Interviewer: The site on this Chitinophaga protein, immunity protein 50 of a polymorphic toxin system, mixes a strand edge, greasy side chains and charges of both signs. How does a 91-residue minibinder satisfy them all?

The target: MSKEIIDKINSITKGLHFFEFSVLSYKKGILEIAGSKDMIYYRNIKIIFRDVYAIIGTLEWKIIPDELCVDVIPYEDAKDLTSGYWFYSDLSVFKFNCDDTLPTYIIAKTIELEEQLLAQYELE

The starting binder: SDIDEIIEEAEEMLVEKLKNADDSDDKIKVFEEVIDFVKEKIDEDDSDDLMEVGFQVIMIFGKLTGSKNFQFIAIPAGDGSPRFKLAPLNQ

The two are predicted to dock like this:
């Protein structure tokens, strides 16, 4: 289910030397993250996580060129991030590989992608 | 509407108190003080509101102190009250 979305996000960032993500908002279990080749002028994509259980990381980060920008990792690789207190099988751990900081991890039920170019004035 | 006012007051506290915070430990103490203020204003039973305001405090804190200087952990509802924790990234 999440793999199609993950593959699409990684295809959008493939071959780019620069792409940046930033946290937009959190409300009632929904986390929104913007992604852009040029965050000053526009937004290329928005990633939406639903039924968020945990958020561990920073508020913005850059992709690592020539690496996947996001992947799903096994619970065993992430269990220490939340002190090992969760056993919900319908959650996934989404790891963002970050060039300029430690990885950001989102633990949530679902991931969605909106592909949208926003005009410069909508970002400023 | 009540949470918007709490967010505004929390932002004012962050701006004022971070002016006098010299290192990461002092800044984390300011963050914790503001989170304690939020928890005094929002009923523990209103965990969605508490998490929303707590996350806004994290976002404002990151803008004021540098988006890469702290790792944050935010755990919404689960089996207990929302938890917010910071750890310094740069030493």
């Amino acid at each position: 289910m999440s793999k199609e979305i993950i593959d699409k996000i990684n295809s959008i960032t493939k071959g780019l030397h620069f792409f940046e993500f930033s946290v937009l908002s959190y409300k009632k279990g929904i986390l929104e993250i913007a992604g852009s080749k040029d965050m000053i002028y526009y937004r290329n994509i928005k990633i939406i996580f639903r039924d968020v259980y945990a958020i561990i990381g920073t508020l913005e980060w850059k992709i690592i060129p020539d690496e996947l920008c996001v992947d799903v990792i096994p619970y065993e690789d992430a269990k220490d991030l939340t002190s090992g207190y969760w056993f919900y099988s319908d959650l996934s751990v989404f790891k963002f590989n970050c060039d300029d900081t430690l990885p950001t991890y989102i633990i949530a039920k679902t991931i969605e992608l909106e592909e949208q170019l926003l005009a410069q004035y909508e970002l400023e | 509407s009540d949470i918007d006012e709490i967010i505004e007051e929390a932002e004012e506290m962050l701006v004022e108190k971070l002016k006098n915070a010299d290192d990461s430990d002092d800044k984390i103490k300011v963050f914790e003080e503001v989170i304690d203020f939020v928890k005094e204003k929002i009923d523990e039973d209103d965990s969605d509101d508490l998490m929303e305001v707590g996350f806004q405090v994290i976002m404002i804190f990151g803008k004021l102190t540098g988006s890469k200087n702290f790792q944050f952990i935010a755990i919404p509802a689960g089996d207990g009250s929302p938890r917010f924790k910071l750890a310094p990234l740069n030493q």

Designer: It begins with its third helix against the target's Val23, Tyr26 and Ile55, and its first strand paired with the target's Ile55 and Gly57. The structures and binding outcomes here are predictions, with no experimental measurements behind them. Each round makes substitutions in the template, the best binder so far.

Interviewer: The binder's loop residue Pro76 rests on the target's Tyr53. How does P76K compare with the start?

Designer: It probably outperforms it by far, and becomes the template. Lys76 keeps that contact and adds a backbone hydrogen bond with Tyr53. Proline has no backbone NH, so replacing it likely lets the strand pairing extend. The binder's Glu52 and Gln56 also gain hydrogen bonds to the target's backbone at Lys28 and Tyr26, respectively.

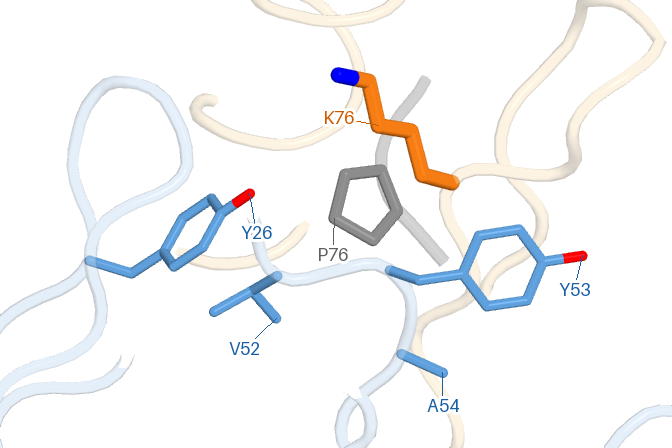
P76K beside the target's Tyr53 and Ala54, with the old side chain gray, the new one orange and target residues blue. Throughout, dashed lines are the polar contacts of just the one model drawn; some don't hold up in repeat predictions, and the text doesn't count them.

Interviewer: The binder's helical Met51 lies against the target's Tyr26. Is M51F bad news for binding?

Designer: Neither good nor bad in the prediction, so the template stays. Phenylalanine meets the same tyrosine, and either hydrophobic side chain seems adequate.

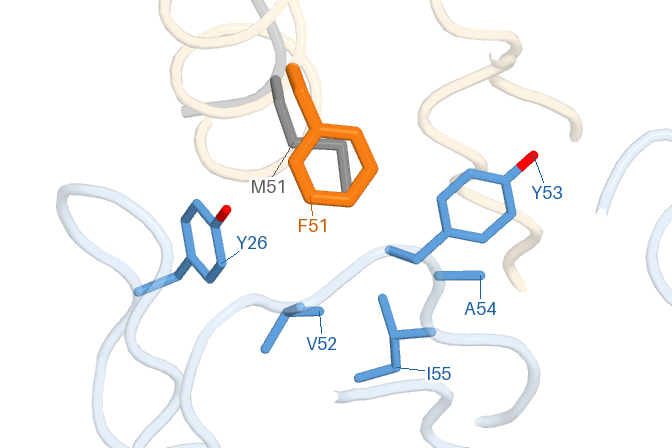
M51F near the target's Tyr26 and Ile55.

Interviewer: The binder's loop residue Asn69 has no steady target contact. Is N69K favorable or unfavorable?

Designer: Neither; it is predicted to be neutral and isn't kept. The lysine finds no partner either, though the binder's Ser67 gains a backbone hydrogen bond with the target's Leu59.

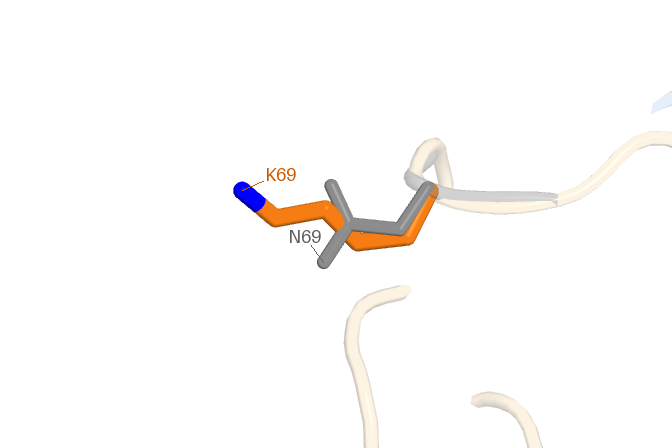
N69K, with no target residue close enough to draw.

Interviewer: In that loop, Lys68 touches the target's Glu60 and forms a salt bridge with its Asp100, near its Lys62. Does K68R send binding up, down or flat?

Designer: Flat, as computed, so lysine stays. Arginine bridges to the target's Glu20, Glu60 and Asp100, but remains near the positive Lys62. Extra salt bridges may earn little where water competes for the charges.

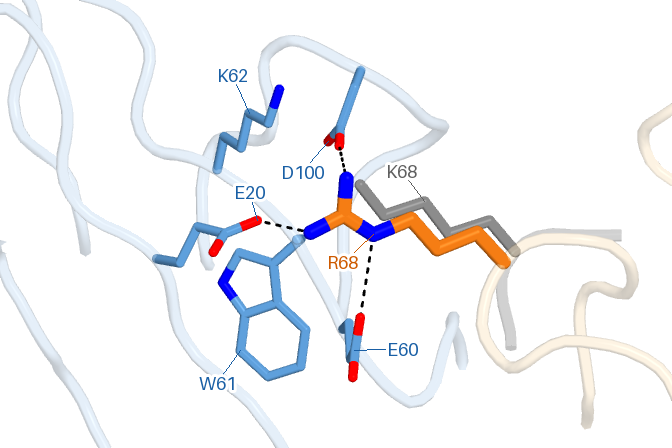
K68R among the target's Glu20, Glu60, Lys62 and Asp100.

Interviewer: The binder's Met59 touches the target's Val23, its Ile75 touches the target's Tyr53, Ala54 and Thr82, and its Pro82 has no steady partner. With M59L, I75A and P82V, is it better, worse or equivalent?

Designer: Equivalent in the model, and not adopted. Leu59 still reaches Val23, Ala75 keeps only Ala54, and Val82 stays free. Bulk at 75 seems dispensable, unless the other changes compensate.

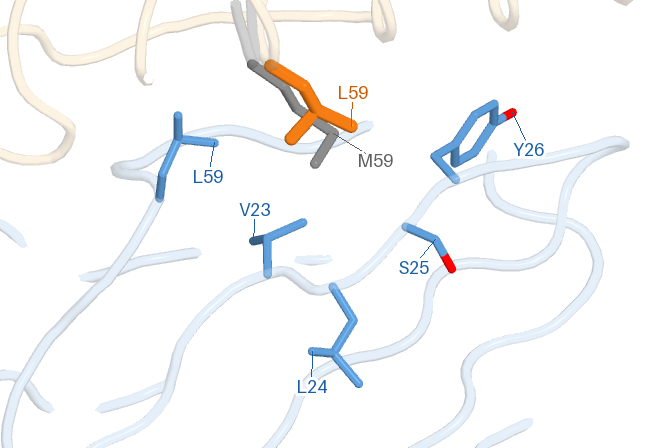
M59L near the target's Val23 and Leu24.

Interviewer: Next come E52K, K68E and F72V. Besides its hydrogen bond, the binder's Glu52 touches the target's Lys27; Lys68 has its salt bridge; and strand residue Phe72 covers the target's Ile55, Gly57, Thr58 and Leu59. Is this stickier?

Designer: No, it is predicted to be far less sticky, and is dropped. Lys52 faces the like charge of Lys27, and Glu68 loses steady contact. Val72 keeps the backbone bond to Gly57 but packs against Leu59 alone. Both charge reversals and the lost ring could contribute.

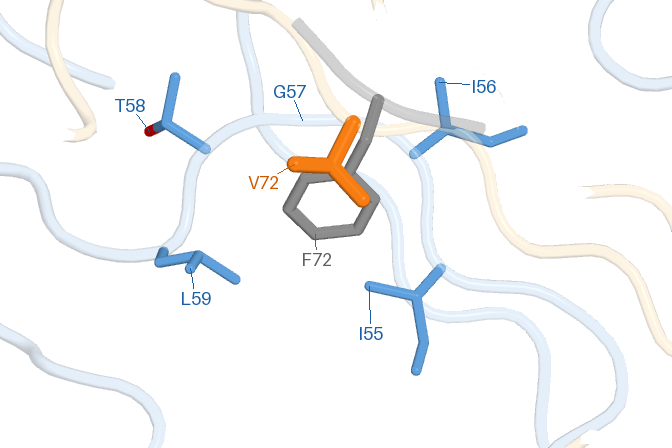
F72V beside the target's Ile55, Gly57 and Leu59.

Interviewer: The binder's Ile58 grazes the target's Leu59, its Phe70 grazes the target's Gly57 and Thr58, and its loop residue Leu89 rests on the target's Leu102. How do I58M, F70R and L89Y compare?

Designer: They probably underperform the template, which stands. Met58 and Arg70 remain marginal, while Tyr89 leaves Leu102 to touch the target's Thr101 and bond to its Asp100 backbone. The binder's Phe72 also slips off the target's Ile55. Lost hydrophobic contact is a plausible cause.

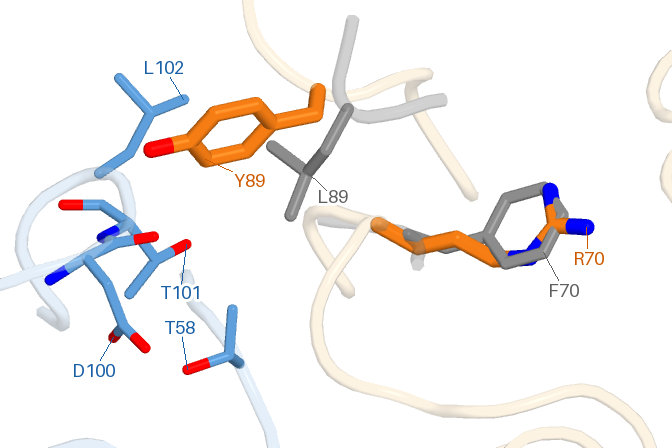
L89Y and F70R with the target's Thr58, Asp100, Thr101 and Leu102.

Interviewer: The binder's Gln71 lies against the target's Gly57. Is Q71T bad news alongside I58M and K68H, at the marginal helix position and the salt bridge?

Designer: Yes, the prediction is worse, so they go. Thr71 and Met58 behave like their predecessors, but His68 loses the salt bridge, and the binder's Phe72 loses much of its packing. Either loss might matter.

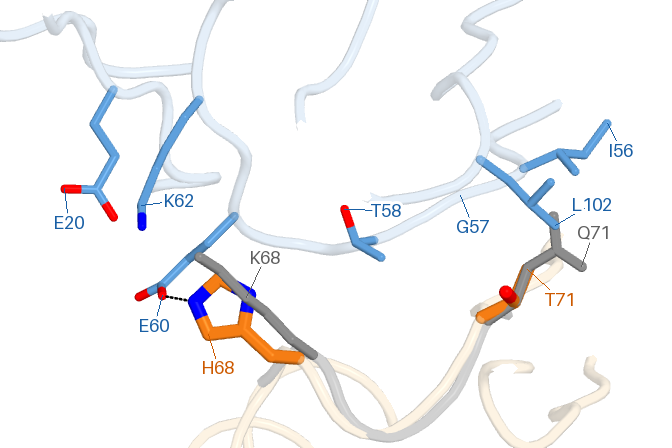
K68H and Q71T near the target's Gly57, Glu60 and Lys62.

Interviewer: The binder's Asn90, near the chain's end, has no lasting target contact. Is N90G favorable?

Designer: It looks neutral in the model and isn't retained. Glycine makes no steady contact either, so there is presumably little to lose.

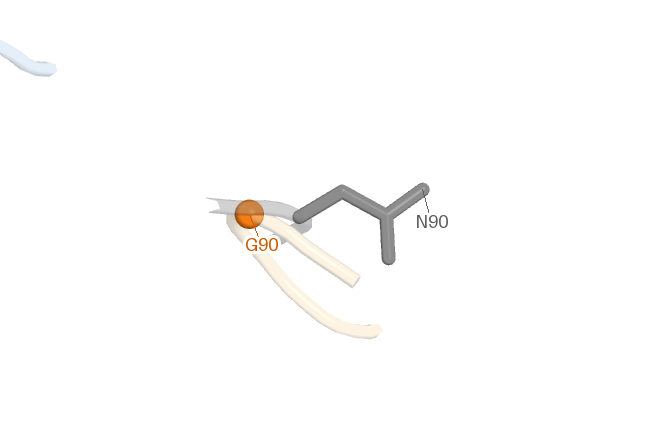
N90G, with no target residue near enough to show.

Interviewer: Take F72L alone, replacing the ring over the target's Ile55 and Gly57 through Leu59. Up, down or flat?

Designer: Down, by prediction, so phenylalanine stays. Leucine keeps the same partners and the backbone bond, so the contacts don't explain it. Perhaps a broad, flat ring covers the surface around a glycine more snugly.

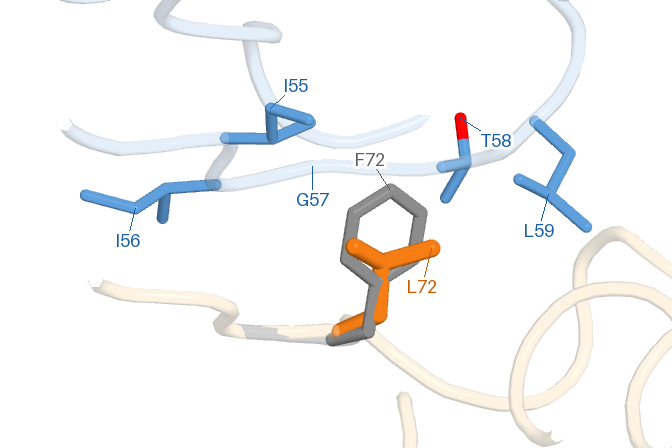
F72L against the target's Ile55, Gly57, Thr58 and Leu59.

Interviewer: The binder's Gly62 skims the target's Leu59, its Ser67 hydrogen-bonds to the target's Glu60, and its Ala74 pairs with the target's Ile55 backbone. Are G62V, S67A and A74L better, worse or equivalent?

Designer: Worse, as modelled, and discarded. Val62 gains packing on Leu59 and Leu74 keeps the pairing, but Ala67 loses its hydrogen bond. So do the binder's Glu52 and Gln56, suggesting that added bulk shifts the helix.

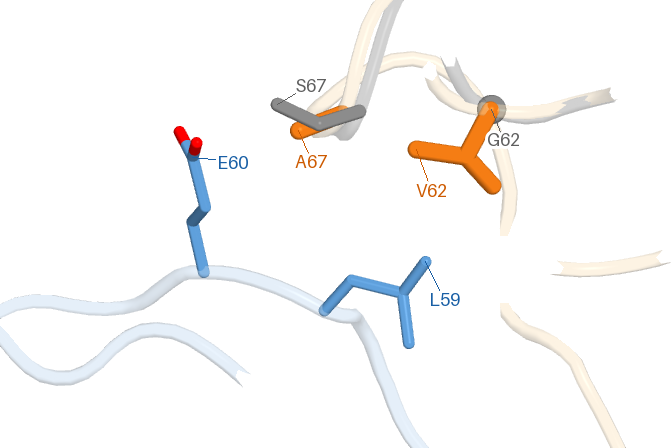
S67A and G62V by the target's Leu59 and Glu60.

Interviewer: The binder's loop residue Ala77 just brushes the target's Tyr53. Does A77M make it stickier?

Designer: No, it is expected to be about equally sticky, so alanine stays. Methionine finds no steady partner, and the binder's Ile75 loses touch with Tyr53, apparently at little cost.

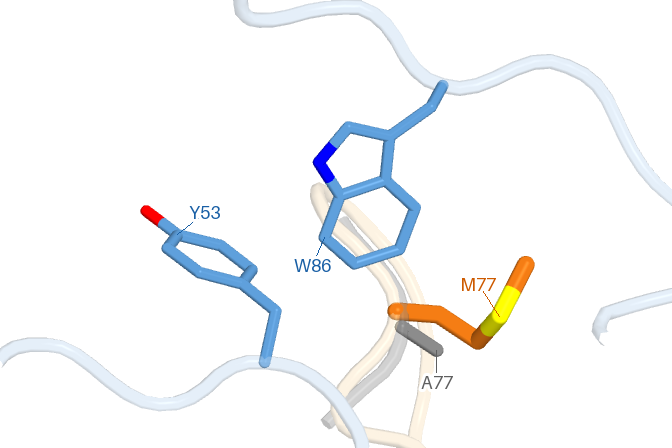
A77M near the target's Tyr53 and Trp86.

Interviewer: How do E52K, K68R and K76N compare? The old residues engage the target's Lys27 and Lys28, its Glu60 and Asp100, and its Tyr53, respectively.

Designer: The combination probably underperforms and is set aside. Lys52 loses the bond to Lys28, Arg68 bridges only to Glu60, and Asn76 keeps the backbone bond without the packing. K68R alone looks neutral, so suspicion falls on the others.

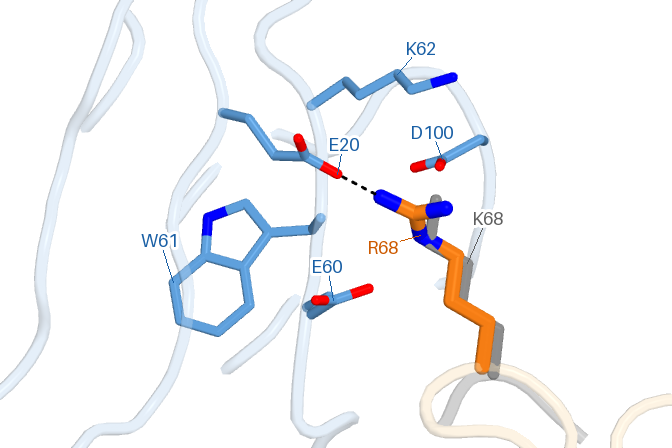
K68R with the target's Glu20, Glu60, Lys62 and Asp100.

Interviewer: Is E52K by itself bad news, replacing the glutamate beside the target's Lys27 and Lys28?

Designer: Yes, predicted binding falls, and glutamate stays. Lys52 hardly reaches the target's Tyr26 and Lys27, and the hydrogen bonds from binder positions 52 and 56 both disappear. A positive charge probably suits this lysine-bearing patch poorly, consistent with both earlier combinations containing it.

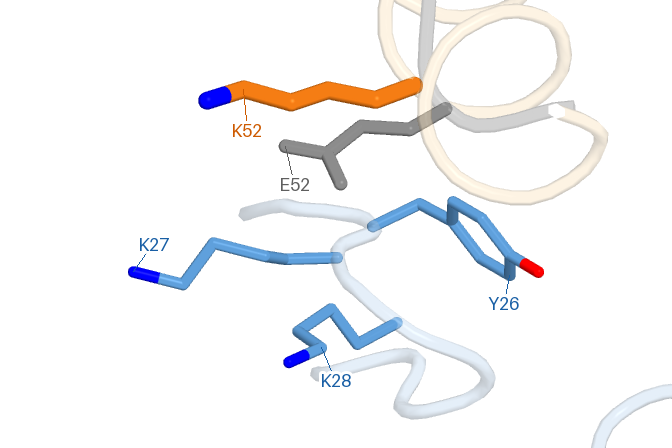
E52K beside the target's Tyr26, Lys27 and Lys28.

Interviewer: The binder's helical Phe55 contacts the target's Val23, Tyr26 and Ile55, its Phe72 covers the strand edge, and its Gly78 skims the target's Tyr53. Are F55I, F72T and G78V favorable?

Designer: Unfavorable in the prediction, and not kept. Ile55 in the binder lets go of Val23, while Val78 reaches the target's Tyr88. Thr72 hydrogen-bonds to the target's Gly57 but loses the ring's packing, a likely cost given F72L.

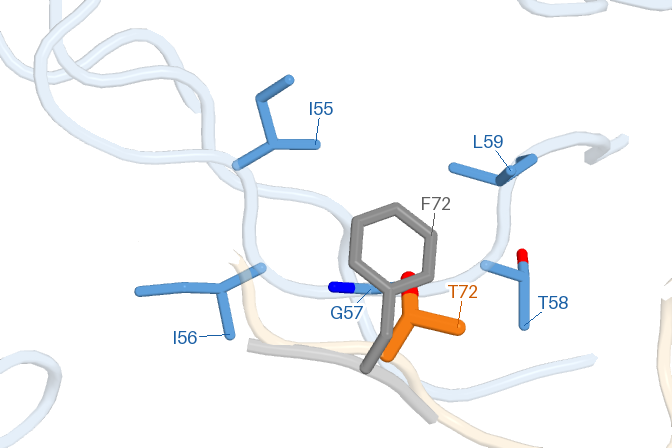
F72T near the target's Ile55, Gly57 and Leu59.

Interviewer: What about F55L, S67F and F72Y, changing the same phenylalanines and the serine bonded to the target's Glu60? Up, down or flat?

Designer: Down, as computed; the template holds. Leu55 loses the target's Val23, and Phe67 trades the hydrogen bond for packing on the target's Leu59 and Glu60. Tyr72 no longer packs against the target's Ile55 or Gly57. Its hydroxyl may fit poorly, though this round can't isolate that.

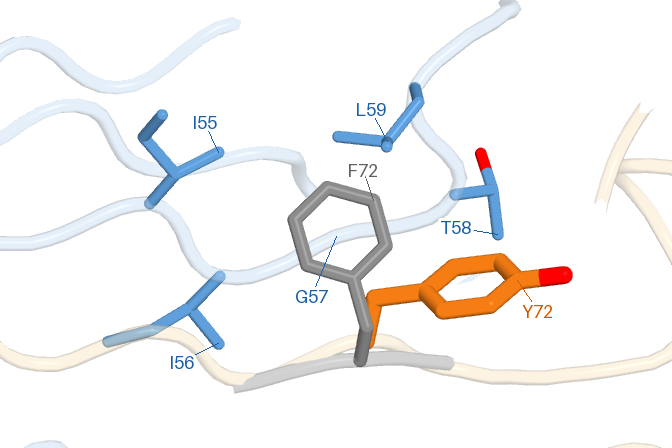
F72Y beside the target's Ile55, Thr58 and Leu59.

Interviewer: Consider S67W, K68H and F72Q, replacing that serine, the salt-bridging lysine and the ring on the strand. Better, worse or equivalent?

Designer: Predicted worse, and left behind. Trp67 lies on the target's Leu59 and Glu60, and His68 hydrogen-bonds to Glu60 without a salt bridge. Gln72 retains the backbone bond but packs only against Leu59, so poorer hydrophobic cover is again a suspect.

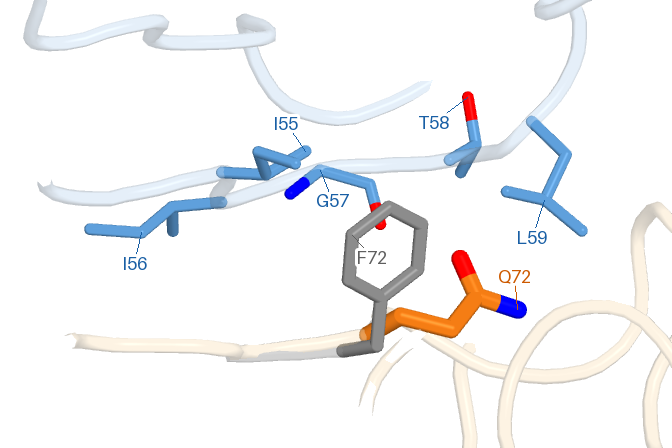
F72Q near the target's Ile55, Gly57 and Leu59.

Interviewer: Do F55M, K68R and Q71A make it stickier? They replace the ring on the target's Val23, Tyr26 and Ile55, the lysine bridging to its Asp100, and the glutamine on its Gly57.

Designer: Yes, it is predicted to be stickier, and becomes the template. Met55 keeps Tyr26 and Ile55, Arg68 bridges to the target's Glu20 and Glu60, and Ala71 makes only light contact. The binder's Met51 now reaches the target's Ile55, and its Ile58 settles on the target's Leu59. Flexible methionine may let the helix sit closer, but no single substitution can take the credit.

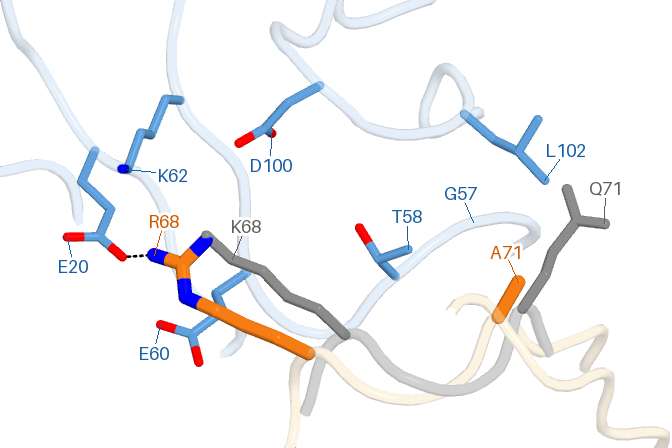
K68R and Q71A among the target's Glu20, Gly57, Glu60 and Leu102.

Interviewer: The binder's Met51 now touches the target's Tyr26 and Ile55, its Ala71 grazes the target's Gly57, Thr58 and Leu102, and its Ala74 pairs with that Ile55. How do M51F, A71N and A74V compare?

Designer: They probably underperform by a wide margin and are dropped. Phe51 keeps only Tyr26, Asn71 presses on Gly57, and Val74 still pairs. The binder's Arg68 loses the target's Glu60, and its Leu89 loses the target's Leu102. M51F looks neutral on the earlier template, so crowding along the strand is a plausible, unproven cause.

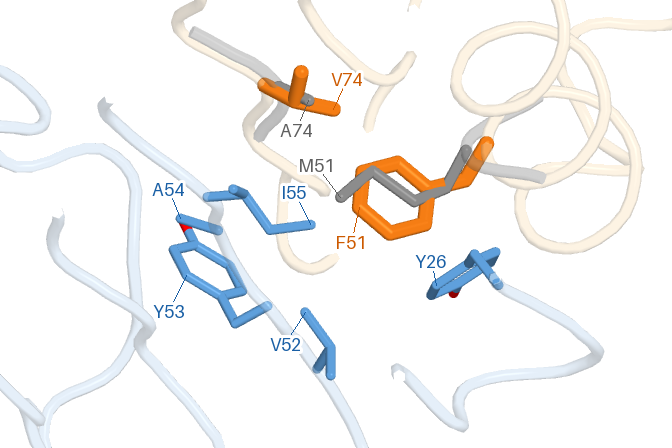
M51F and A74V near the target's Tyr26, Ala54 and Ile55.

Interviewer: Which design is best overall?

Designer: The one carrying F55M, K68R, Q71A and P76K. It is predicted to bind far better than the start, with a confidently modelled interface.

Its sequence: SDIDEIIEEAEEMLVEKLKNADDSDDKIKVFEEVIDFVKEKIDEDDSDDLMEVGMQVIMIFGKLTGSRNFAFIAIKAGDGSPRFKLAPLNQ

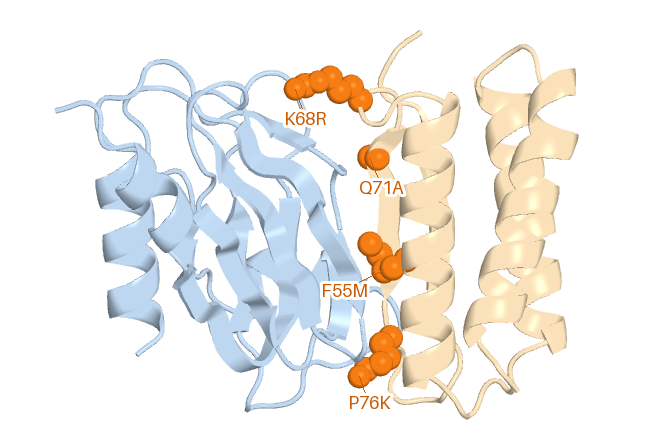
The final complex, with the target pale blue, the binder pale orange and side chains that differ from the start as orange spheres.

Interviewer: What does this target want from a binder?

Designer: The predictions favor backbone pairing from binder positions 72, 74 and 76 to the target's Gly57, Ile55 and Tyr53, with a residue such as lysine instead of proline at 76. They favor phenylalanine at 72, where even leucine falls short, and glutamate at 52 beside the target's lysines. The best model also has methionines at 51 and 55 over the target's Tyr26 and Ile55, and leucine at 89 on its Leu102. Lysine or arginine at 68 suits the acidic patch.

They argue against lysine at 52 and, more tentatively, against removing the positive charge at 68, replacing the binder's Ser67 or enlarging its Ala74, since those changes appear only in combinations. Substitutions at the outlying binder positions 69, 77 and 90 bring no predicted gain.